Interviewer: What is the target?

Designer: An OmpA family protein from Ferrimonas sediminum, possibly just one domain of it. The site spans a strand, neighbouring helical surfaces and nearby loops.

Interviewer: The target sequence is: MAILKEVAQRLKHNPRAIAVTGHTDDRGSASYNQQLGLARADSASRALAEMGVDESKLDSSSAGESQPWKSNDSSEGRAANRRVEIRRD

The starting binder is a nanobody, numbered sequentially along its chain: EVQLVESGGGLVQPGGSLRLSCAASGFSISDYTLAWFRQAPGKEREGVSGINLRLGFTYYADSVKGRFTISSDNAKNTVYLQMNSLRPEDTAVYYCARLQPEYSRGLRAILYEYWGKGTLVTVSS

The two are predicted to dock like this:
Amino acid sequence: MAILKEVAQRLKHNPRAIAVTGHTDDRGSASYNQQLGLARADSASRALAEMGVDESKLDSSSAGESQPWKSNDSSEGRAANRRVEIRRD
Amino acid sequence: EVQLVESGGGLVQPGGSLRLSCAASGFSISDYTLAWFRQAPGKEREGVSGINLRLGFTYYADSVKGRFTISSDNAKNTVYLQMNSLRPEDTAVYYCARLQPEYSRGLRAILYEYWGKGTLVTVSS
């Protein structure tokens, strides 16, 4: 909550698009993980909008399991892969 | 063939209302996100509002929030934009568009893969 609120404050005046991308680990089907990633991205985007970020600049998408941050072979790696990335464009 | 056909544009006085329709064919709107864009003369096309029918949510540009309402009639395969409290700066050609599937929301035009031809809305005294 506090981290997302600080991100929203920086983004309120951003003139460019804000890409919100959801990611998963490799458990489950690729199709299921695509939809799970979308749900994560949408939750983050909705929170940013509630905190004052202009909805017209929020692009929500999912990479599903296809872009791991860490190895999926360990529980710690899988936990790190279950993430939302927020990038200014 | 995917088609989006807008209608309902016209001339209206400031403070008035219009309802735009976007009739879709070649796909079911219930599986997609559709959005309205607008382009005033000499300006870039800008996102106005979107509706994600698969997940059941709507979103708006700050400039129209509280004045415009996006909705749908799935049986008619049609999306609507109810525009209230219209201002001269709302004058534009309004377009309906369908979002590419890896996105659930967004109001940048480059994210959209199918477009209607537009309907003109003029807000003037």
């Amino acid at each position: 909550m506090a981290i997302l609120k600080e991100v929203a404050q920086r983004l309120k005046h951003n003139p460019r698009a804000i890409a919100v991308t959801g990611h998963t680990d490799d458990r489950g089907s690729a199709s299921y993980n695509q939809q799970l990633g979308l749900a994560r991205a949408d939750s983050a985007s909705r929170a940013l909008a509630e905190m004052g970020v202009d909805e017209s600049k929020l692009d929500s998408s999912s990479a599903g399991e296809s872009q791991p941050w860490k190895s999926n072979d360990s529980s710690e790696g899988r936990a790190a892969n279950r993430r939302v990335e927020i990038r200014r464009d | 063939e995917v088609q989006l056909v807008e209608s309902g544009g016209g001339l209206v006085q400031p403070g008035g209302s219009l309802r735009l329709s976007c009739a879709a064919s070649g796909f079911s709107i219930s599986d997609y996100t559709l959005a309205w864009f607008r382009q005033a003369p000499g300006k870039e096309r800008e996102g106005v509002s979107g509706i994600n029918l698969r997940l059941g949510f709507t979103y708006y540009a700050d400039s129209v929030k509280g004045r415009f309402t996006i909705s749908s009639d799935n049986a008619k395969n049609t999306v609507y934009l109810q525009m209230n409290s219209l201002r001269p700066e709302d004058t534009a050609v309004y377009y309906c568009a369908r979002l590419q599937p890896e996105y659930s929301r967004g109001l940048r035009a480059i994210l959209y893969e199918y477009w209607g031809k537009g309907t003109l809305v003029t807000v003037s005294s």

How does it meet the site?

Designer: CDR3 runs along the target's strand, L58 to S62, while CDR2 faces the helix carrying Q35 and D42. Every structure here is computed, and each effect on binding is a judgement from the modelled interface, not a measurement.

Interviewer: The first trial is L107Y/R108E, in CDR3. Should we consider it a downgrade?

Designer: No, it is predicted to be essentially a lateral move, and it is not kept. Leucine rests on the target's S56, while tyrosine also reaches A17 and K57. Position 108 trades salt bridges with the target's D59 and D89 for like charges close together. Added packing and new backbone hydrogen bonds to D59 may offset that repulsion.

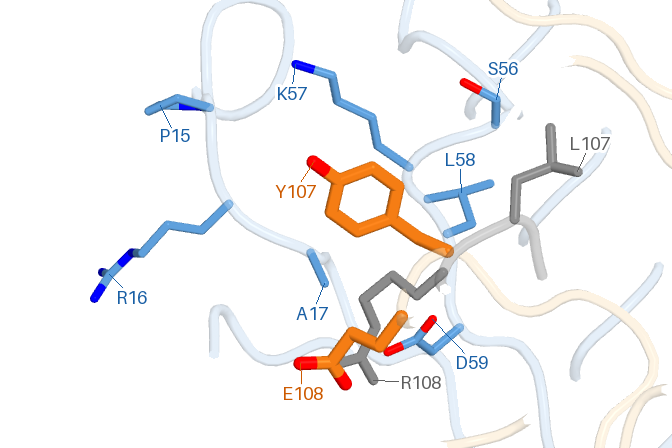
L107Y/R108E near target residues A17, S56, K57 and D59, with old side chains gray, new ones orange and the target's residues blue. Dashes in these pictures mark polar contacts in a single prediction; some don't hold up in repeat predictions, and the text doesn't count them.

Interviewer: Is S104R/R105W worse at binding than the starting design?

Designer: Yes, it is predicted to be far worse, with no reliable pose. In the starting design, S104 hydrogen-bonds to the target's D42, R105 forms a salt bridge with E55, and both pair with the backbone of S60. Two bulky replacements may crowd that pairing, and tryptophan cannot supply the salt bridge.

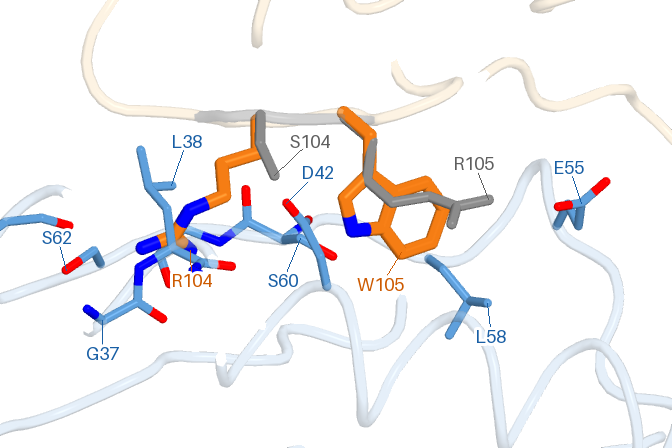
S104R/R105W laid onto the earlier design's pose, near target residues D42, E55 and S60.

Interviewer: Does Y59F/Y103A/S104G improve recognition of the target?

Designer: No, predicted recognition worsens, and the placement becomes uncertain. The binder's Y59 only grazes the target's E55, but Y103 lies against the target's D59 and S61. Alanine removes that ring, and glycine removes the hydroxyl that bonds to the target's D42, which probably leaves CDR3 less supported.

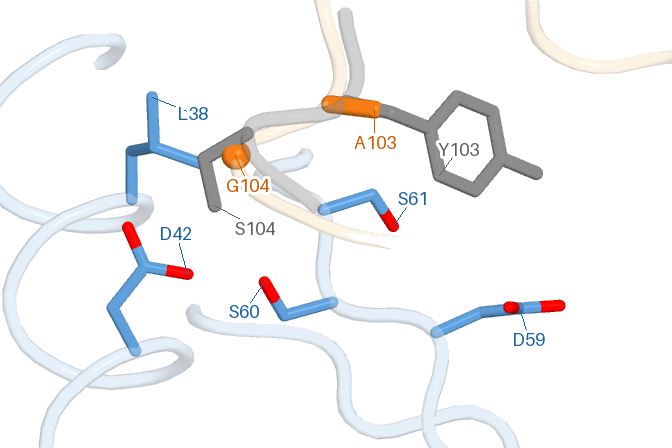
Y103A and S104G with target residues D42, D59, S60 and S61.

Interviewer: Would L55Y/Y103N/L107E count as a downgrade?

Designer: Yes, a large predicted one, without a dependable pose. The binder's L55 hardly reaches the target's D42, so it has little to lose. Y103N gives up the ring on the strand, and L107E puts an acid near the target's D59. Either could contribute.

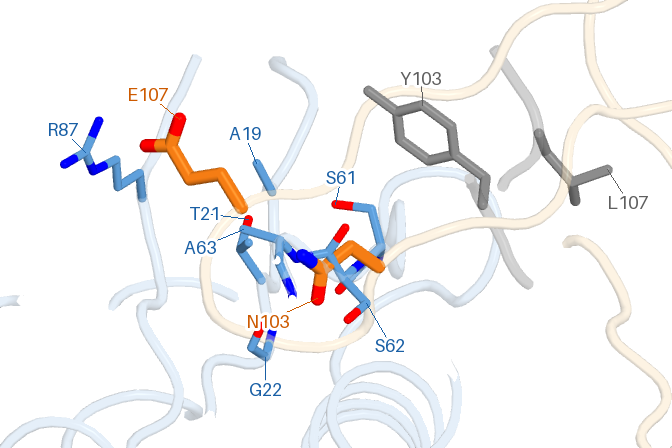
Y103N and L107E laid onto the earlier design's pose, with target residues T21, S61, S62 and R87.

Interviewer: Does L55F/S104I bind worse than the starting design?

Designer: No, it is predicted to bind better, and becomes the best design so far. Where leucine scarcely touched the helix, F55 lies against the target's L38, A39 and D42 and makes a backbone hydrogen bond with R46. I104 loses serine's bond to the target's D42 but packs against L38, A41, D42 and S60, keeping the backbone pairing. Together they seem to cover a hydrophobic patch on the helix, though neither can take sole credit.

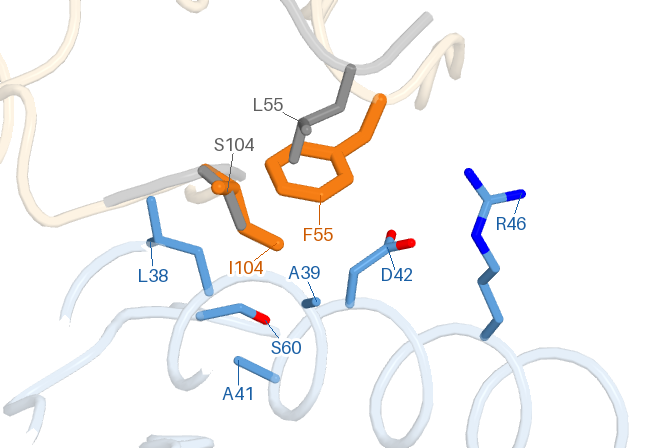
L55F/S104I with target residues L38, A39, A41, D42, R46 and S60.

Interviewer: Building on that, does F55H/Y59N/Y103I improve recognition?

Designer: No, recognition is expected to fall sharply, and no convincing pose emerges. Histidine puts a smaller, more polar ring where F55 covers the target's L38 and A39, and isoleucine lacks the flat face that Y103 lays on the strand. The binder's Y59 has little contact here, making its replacement harder to interpret.

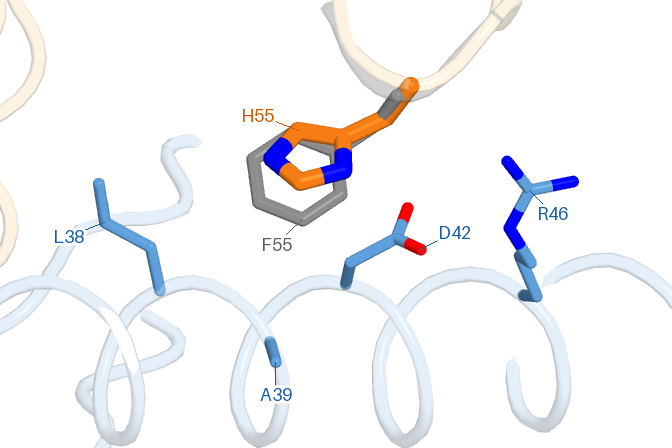
F55H laid onto the earlier design's pose, beside target residues L38, A39, D42 and R46.

Interviewer: Should R54Y/E102G/L107S be considered a downgrade from the best design so far?

Designer: No, it is a large predicted upgrade, and all three replacements carry forward. S107 moves from leucine's contact with the target's S56 to K57, and hydrogen-bonds to D59 through both side chain and backbone. G102 keeps the backbone bond to the target's S62 while shedding a negative charge near an acidic surface. Y54 loses arginine's hydrogen bond to the target's Q35. Elsewhere, the binder's R105 gains a salt bridge with the target's D42, and I104 slips off A41. The new polar contacts plausibly drive the gain, but no replacement is isolated.

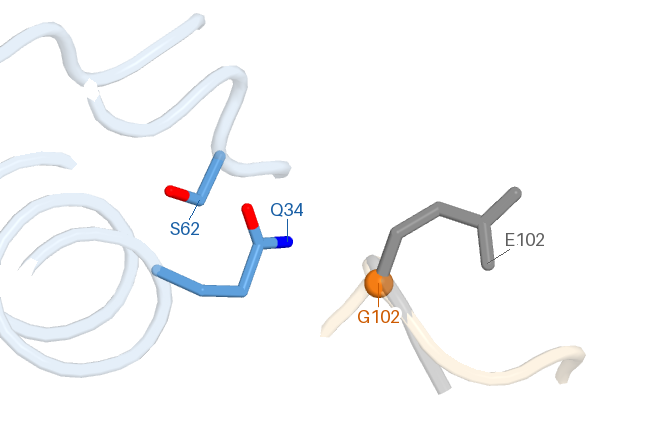
E102G with target residues Q34 and S62.

Interviewer: Is F55I/Y103S/R105D a weaker binder than this new design?

Designer: Yes, much weaker by prediction, and it has no trustworthy pose. The binder's R105 bridges the target's D42 and E55 and lies against S45, L58 and S60. Aspartate would put a negative charge between those acids. The rings at binder positions 55 and 103 disappear too.

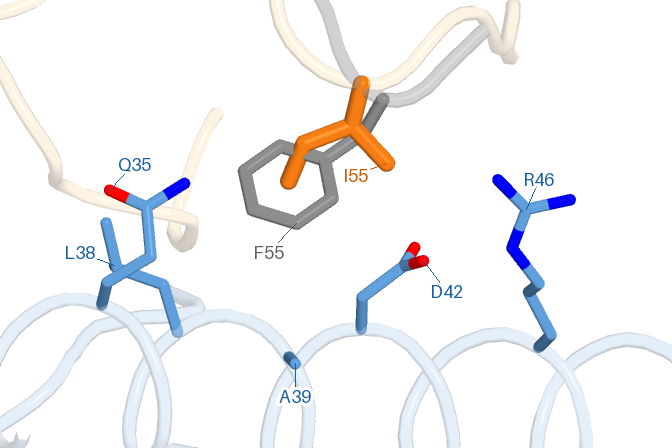
F55I laid onto the earlier design's pose, near target residues L38, A39, D42 and R46.

Interviewer: Does I104L/S107L give better recognition?

Designer: No, modelled recognition is far poorer, with the pose unresolved. Leucine branches differently from I104 and may fit less well against the target's L38, D42 and S60. At 107 it removes the hydroxyl that bonds to the target's D59. Earlier designs dock with L107, though, so that loss alone may not explain the result.

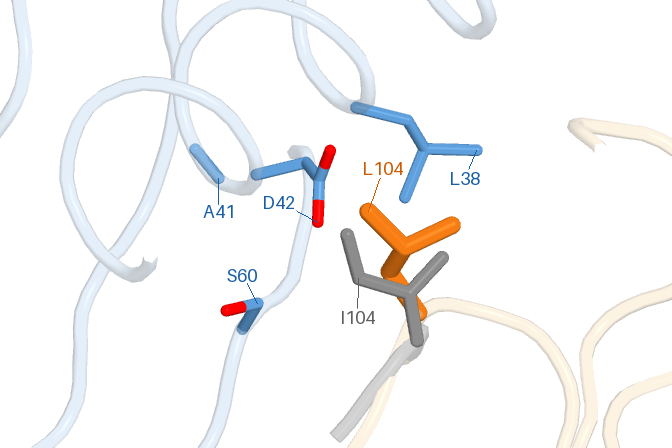
I104L with target residues L38, A41, D42 and S60.

Interviewer: Is F57R/S107L a step down?

Designer: Yes, a long step down in the prediction. The binder's F57 rests on the target's R46; arginine gains a salt bridge with D42 but brings its own positive charge close to R46. L107 returns to the target's S56 and loses the hydrogen bonds to D59. The binder's R105 also loses its bridge to D42, and F55 its bond to R46. The new salt bridge appears not to repay those losses.

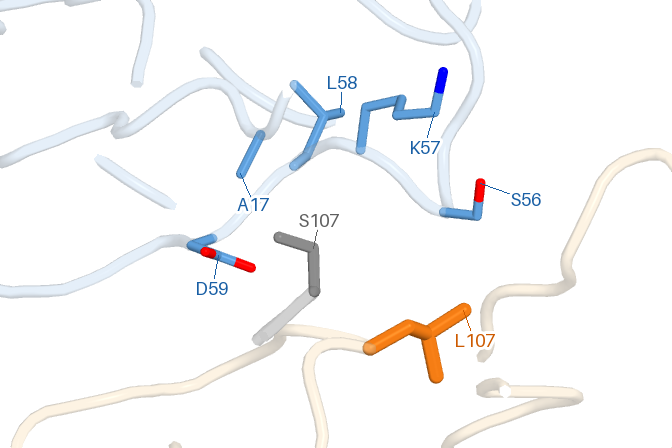
S107L with target residues S56, K57 and D59.

Interviewer: Does Y103A/S107R bind less well than the best design so far?

Designer: Yes, far less well, as predicted, and it cannot be placed with confidence. Alanine strips away Y103's packing on the target's D59 and S61. Arginine might in principle pair with that aspartate, but it is much longer than S107 and would lie near the target's K57.

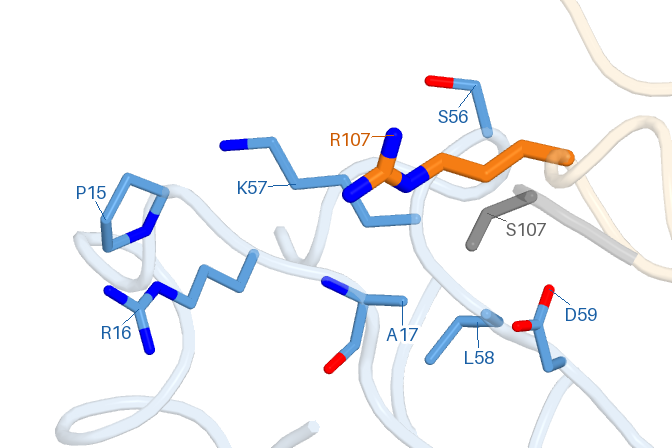
S107R with target residues R16, A17, K57 and D59.

Interviewer: Does Y59T/G106A/S107L help recognition?

Designer: No, computed recognition drops steeply, leaving no clear pose. The binder's Y59 now sits against the target's E55 and S56, and threonine has less reach. G106 only brushes the target's L58 and D59, though alanine could restrict the loop's shape. The serine hydroxyl at 107 is lost as well.

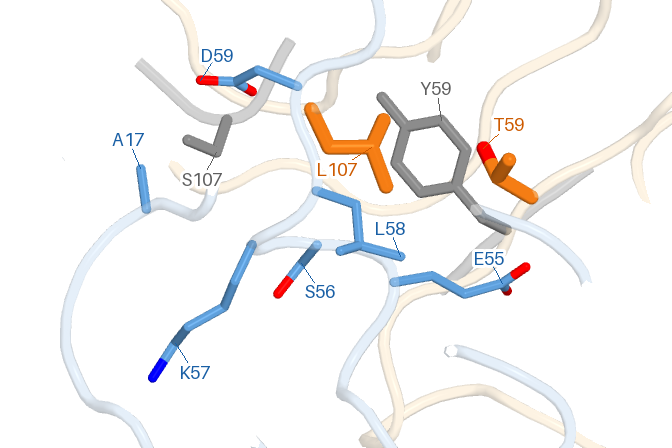
Y59T and S107L with target residues E55, S56, K57 and D59.

Interviewer: Should we call F57R/I104S/S107L a downgrade?

Designer: Yes, a large one in the prediction. The binder's R57 again pairs with the target's D42 while crowding R46 with like charge, and L107 again lacks the bonds to D59. S104 keeps the backbone pairing with the target's S60 but loses isoleucine's packing. New salt bridges from the binder's K65 and R108 to the target's E55 and D89, respectively, apparently do not compensate.

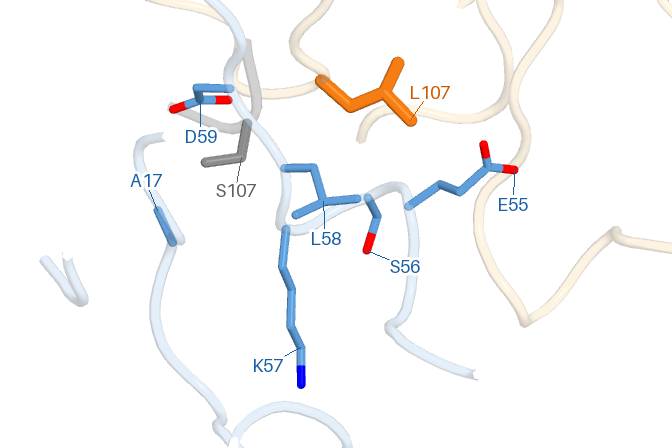
S107L with target residues E55, S56, K57 and D59.

Interviewer: Is R105D/S107D/R108Y worse at binding?

Designer: Yes, it is expected to be much worse, and no firm pose is found. It removes R105's salt bridges to the target's D42 and E55, and R108's to D59, then adds acids facing that same negative surface. Repulsion is a likely explanation.

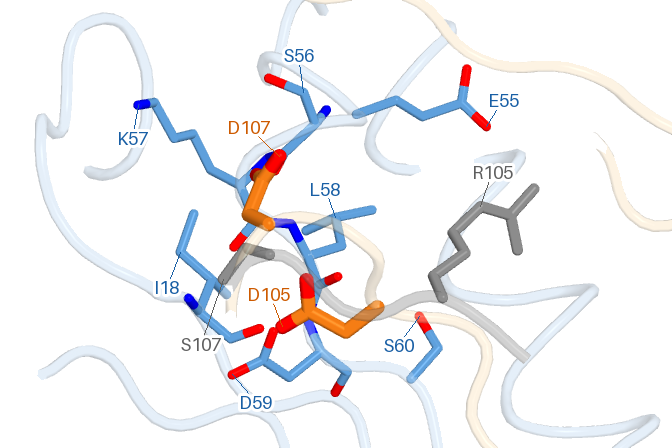
R105D and S107D laid onto the earlier design's pose, near target residues E55, K57, D59 and S60.

Interviewer: Does Y54H/T58Y/S107K improve recognition?

Designer: No, predicted recognition is far worse, with no settled placement. The binder's Y54 and T58 only skim the target's Q35 and E55, so their contacts explain little. Lysine replaces serine's short hydrogen bond to the target's D59 with a long, positive chain near K57, which may suit this spot poorly.

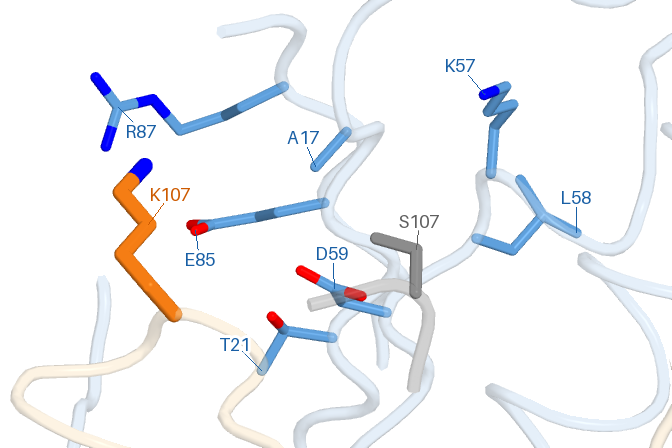
S107K laid onto the earlier design's pose, with target residues A17, K57, L58 and D59.

Interviewer: Would I104K/R105H/S107Y be a step backward?

Designer: Yes, a big predicted one, lacking a credible pose. Lysine brings charge to where I104 meets the target's L38, and histidine is shorter than R105 and mostly neutral, a poor substitute between the target's D42 and E55. Tyrosine at 107 is tolerated in the first trial, though in a different setting.

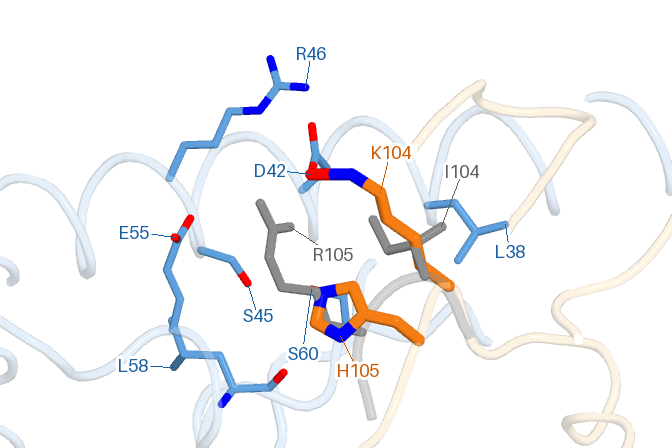
I104K and R105H with target residues L38, D42, E55 and S60.

Interviewer: Does Y59L/R105Q/S107L bind more weakly?

Designer: Yes, far more weakly by prediction, and its pose is in doubt. Glutamine can hydrogen-bond but cannot reproduce R105's salt bridges. The variant also gives up the ring against the target's E55 and S56, and the hydroxyl directed at D59.

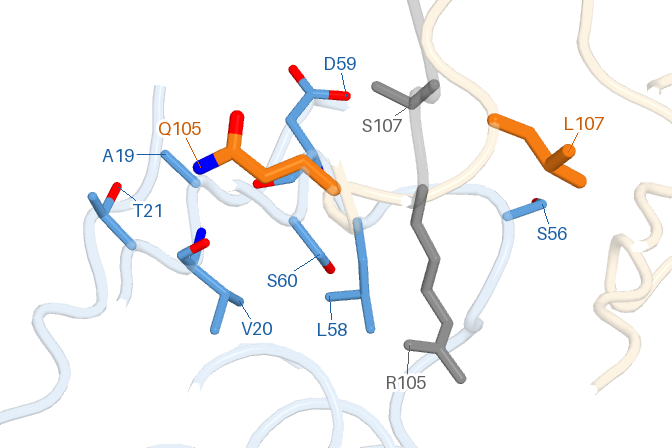
R105Q and S107L laid onto the earlier design's pose, near target residues S56, L58, D59 and S60.

Interviewer: Does Y103F/R105Q/G106L give improved recognition?

Designer: No, modelled recognition worsens greatly, again without a reliable pose. Phenylalanine preserves the ring at 103, but glutamine removes the charge facing the target's D42 and E55. Leucine also adds bulk where G106 passes the target's L58 and D59. Their separate effects remain unknown.

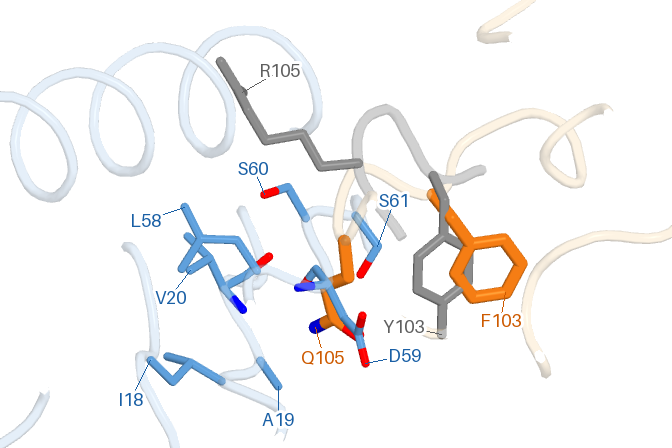
Y103F and R105Q laid onto the earlier design's pose, near target residues L58, D59, S60 and S61.

Interviewer: Which design comes out best overall?

Designer: The one carrying R54Y/L55F/E102G/S104I/L107S. It is predicted to bind far better than the start, with moderate confidence in its interface. Its sequence is: EVQLVESGGGLVQPGGSLRLSCAASGFSISDYTLAWFRQAPGKEREGVSGINLYFGFTYYADSVKGRFTISSDNAKNTVYLQMNSLRPEDTAVYYCARLQPGYIRGSRAILYEYWGKGTLVTVSS

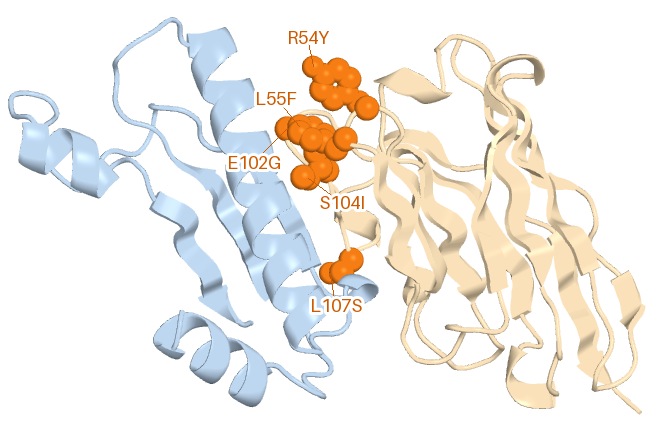
The whole final complex, with the target pale blue, the binder pale orange and side chains that differ from the start as orange spheres.

Interviewer: What does this target want from a binder?

Designer: The predictions favor a CDR3 whose backbone pairs with the target's strand, through binder position 102 to S62 and positions 104 and 105 to S60. Around that, they favor hydrophobic cover for the target's L38 from the binder's F55 and I104, an aromatic ring at 103 over the strand, and arginine at 105 between the target's D42 and E55. A small hydroxyl side chain at 107 suits the target's D59, with the binder's R108 supplying a further salt bridge. Rings at binder positions 57 and 59 add packing at the edge.

They disfavor removing or reversing the charge at binder position 105, stripping the rings from 55 and 103, and placing positive charge at 57 beside the target's R46. Swapping S107 for a larger side chain, or enlarging G106, also looks risky. Since every trial changes several residues, these preferences are inferences from combinations.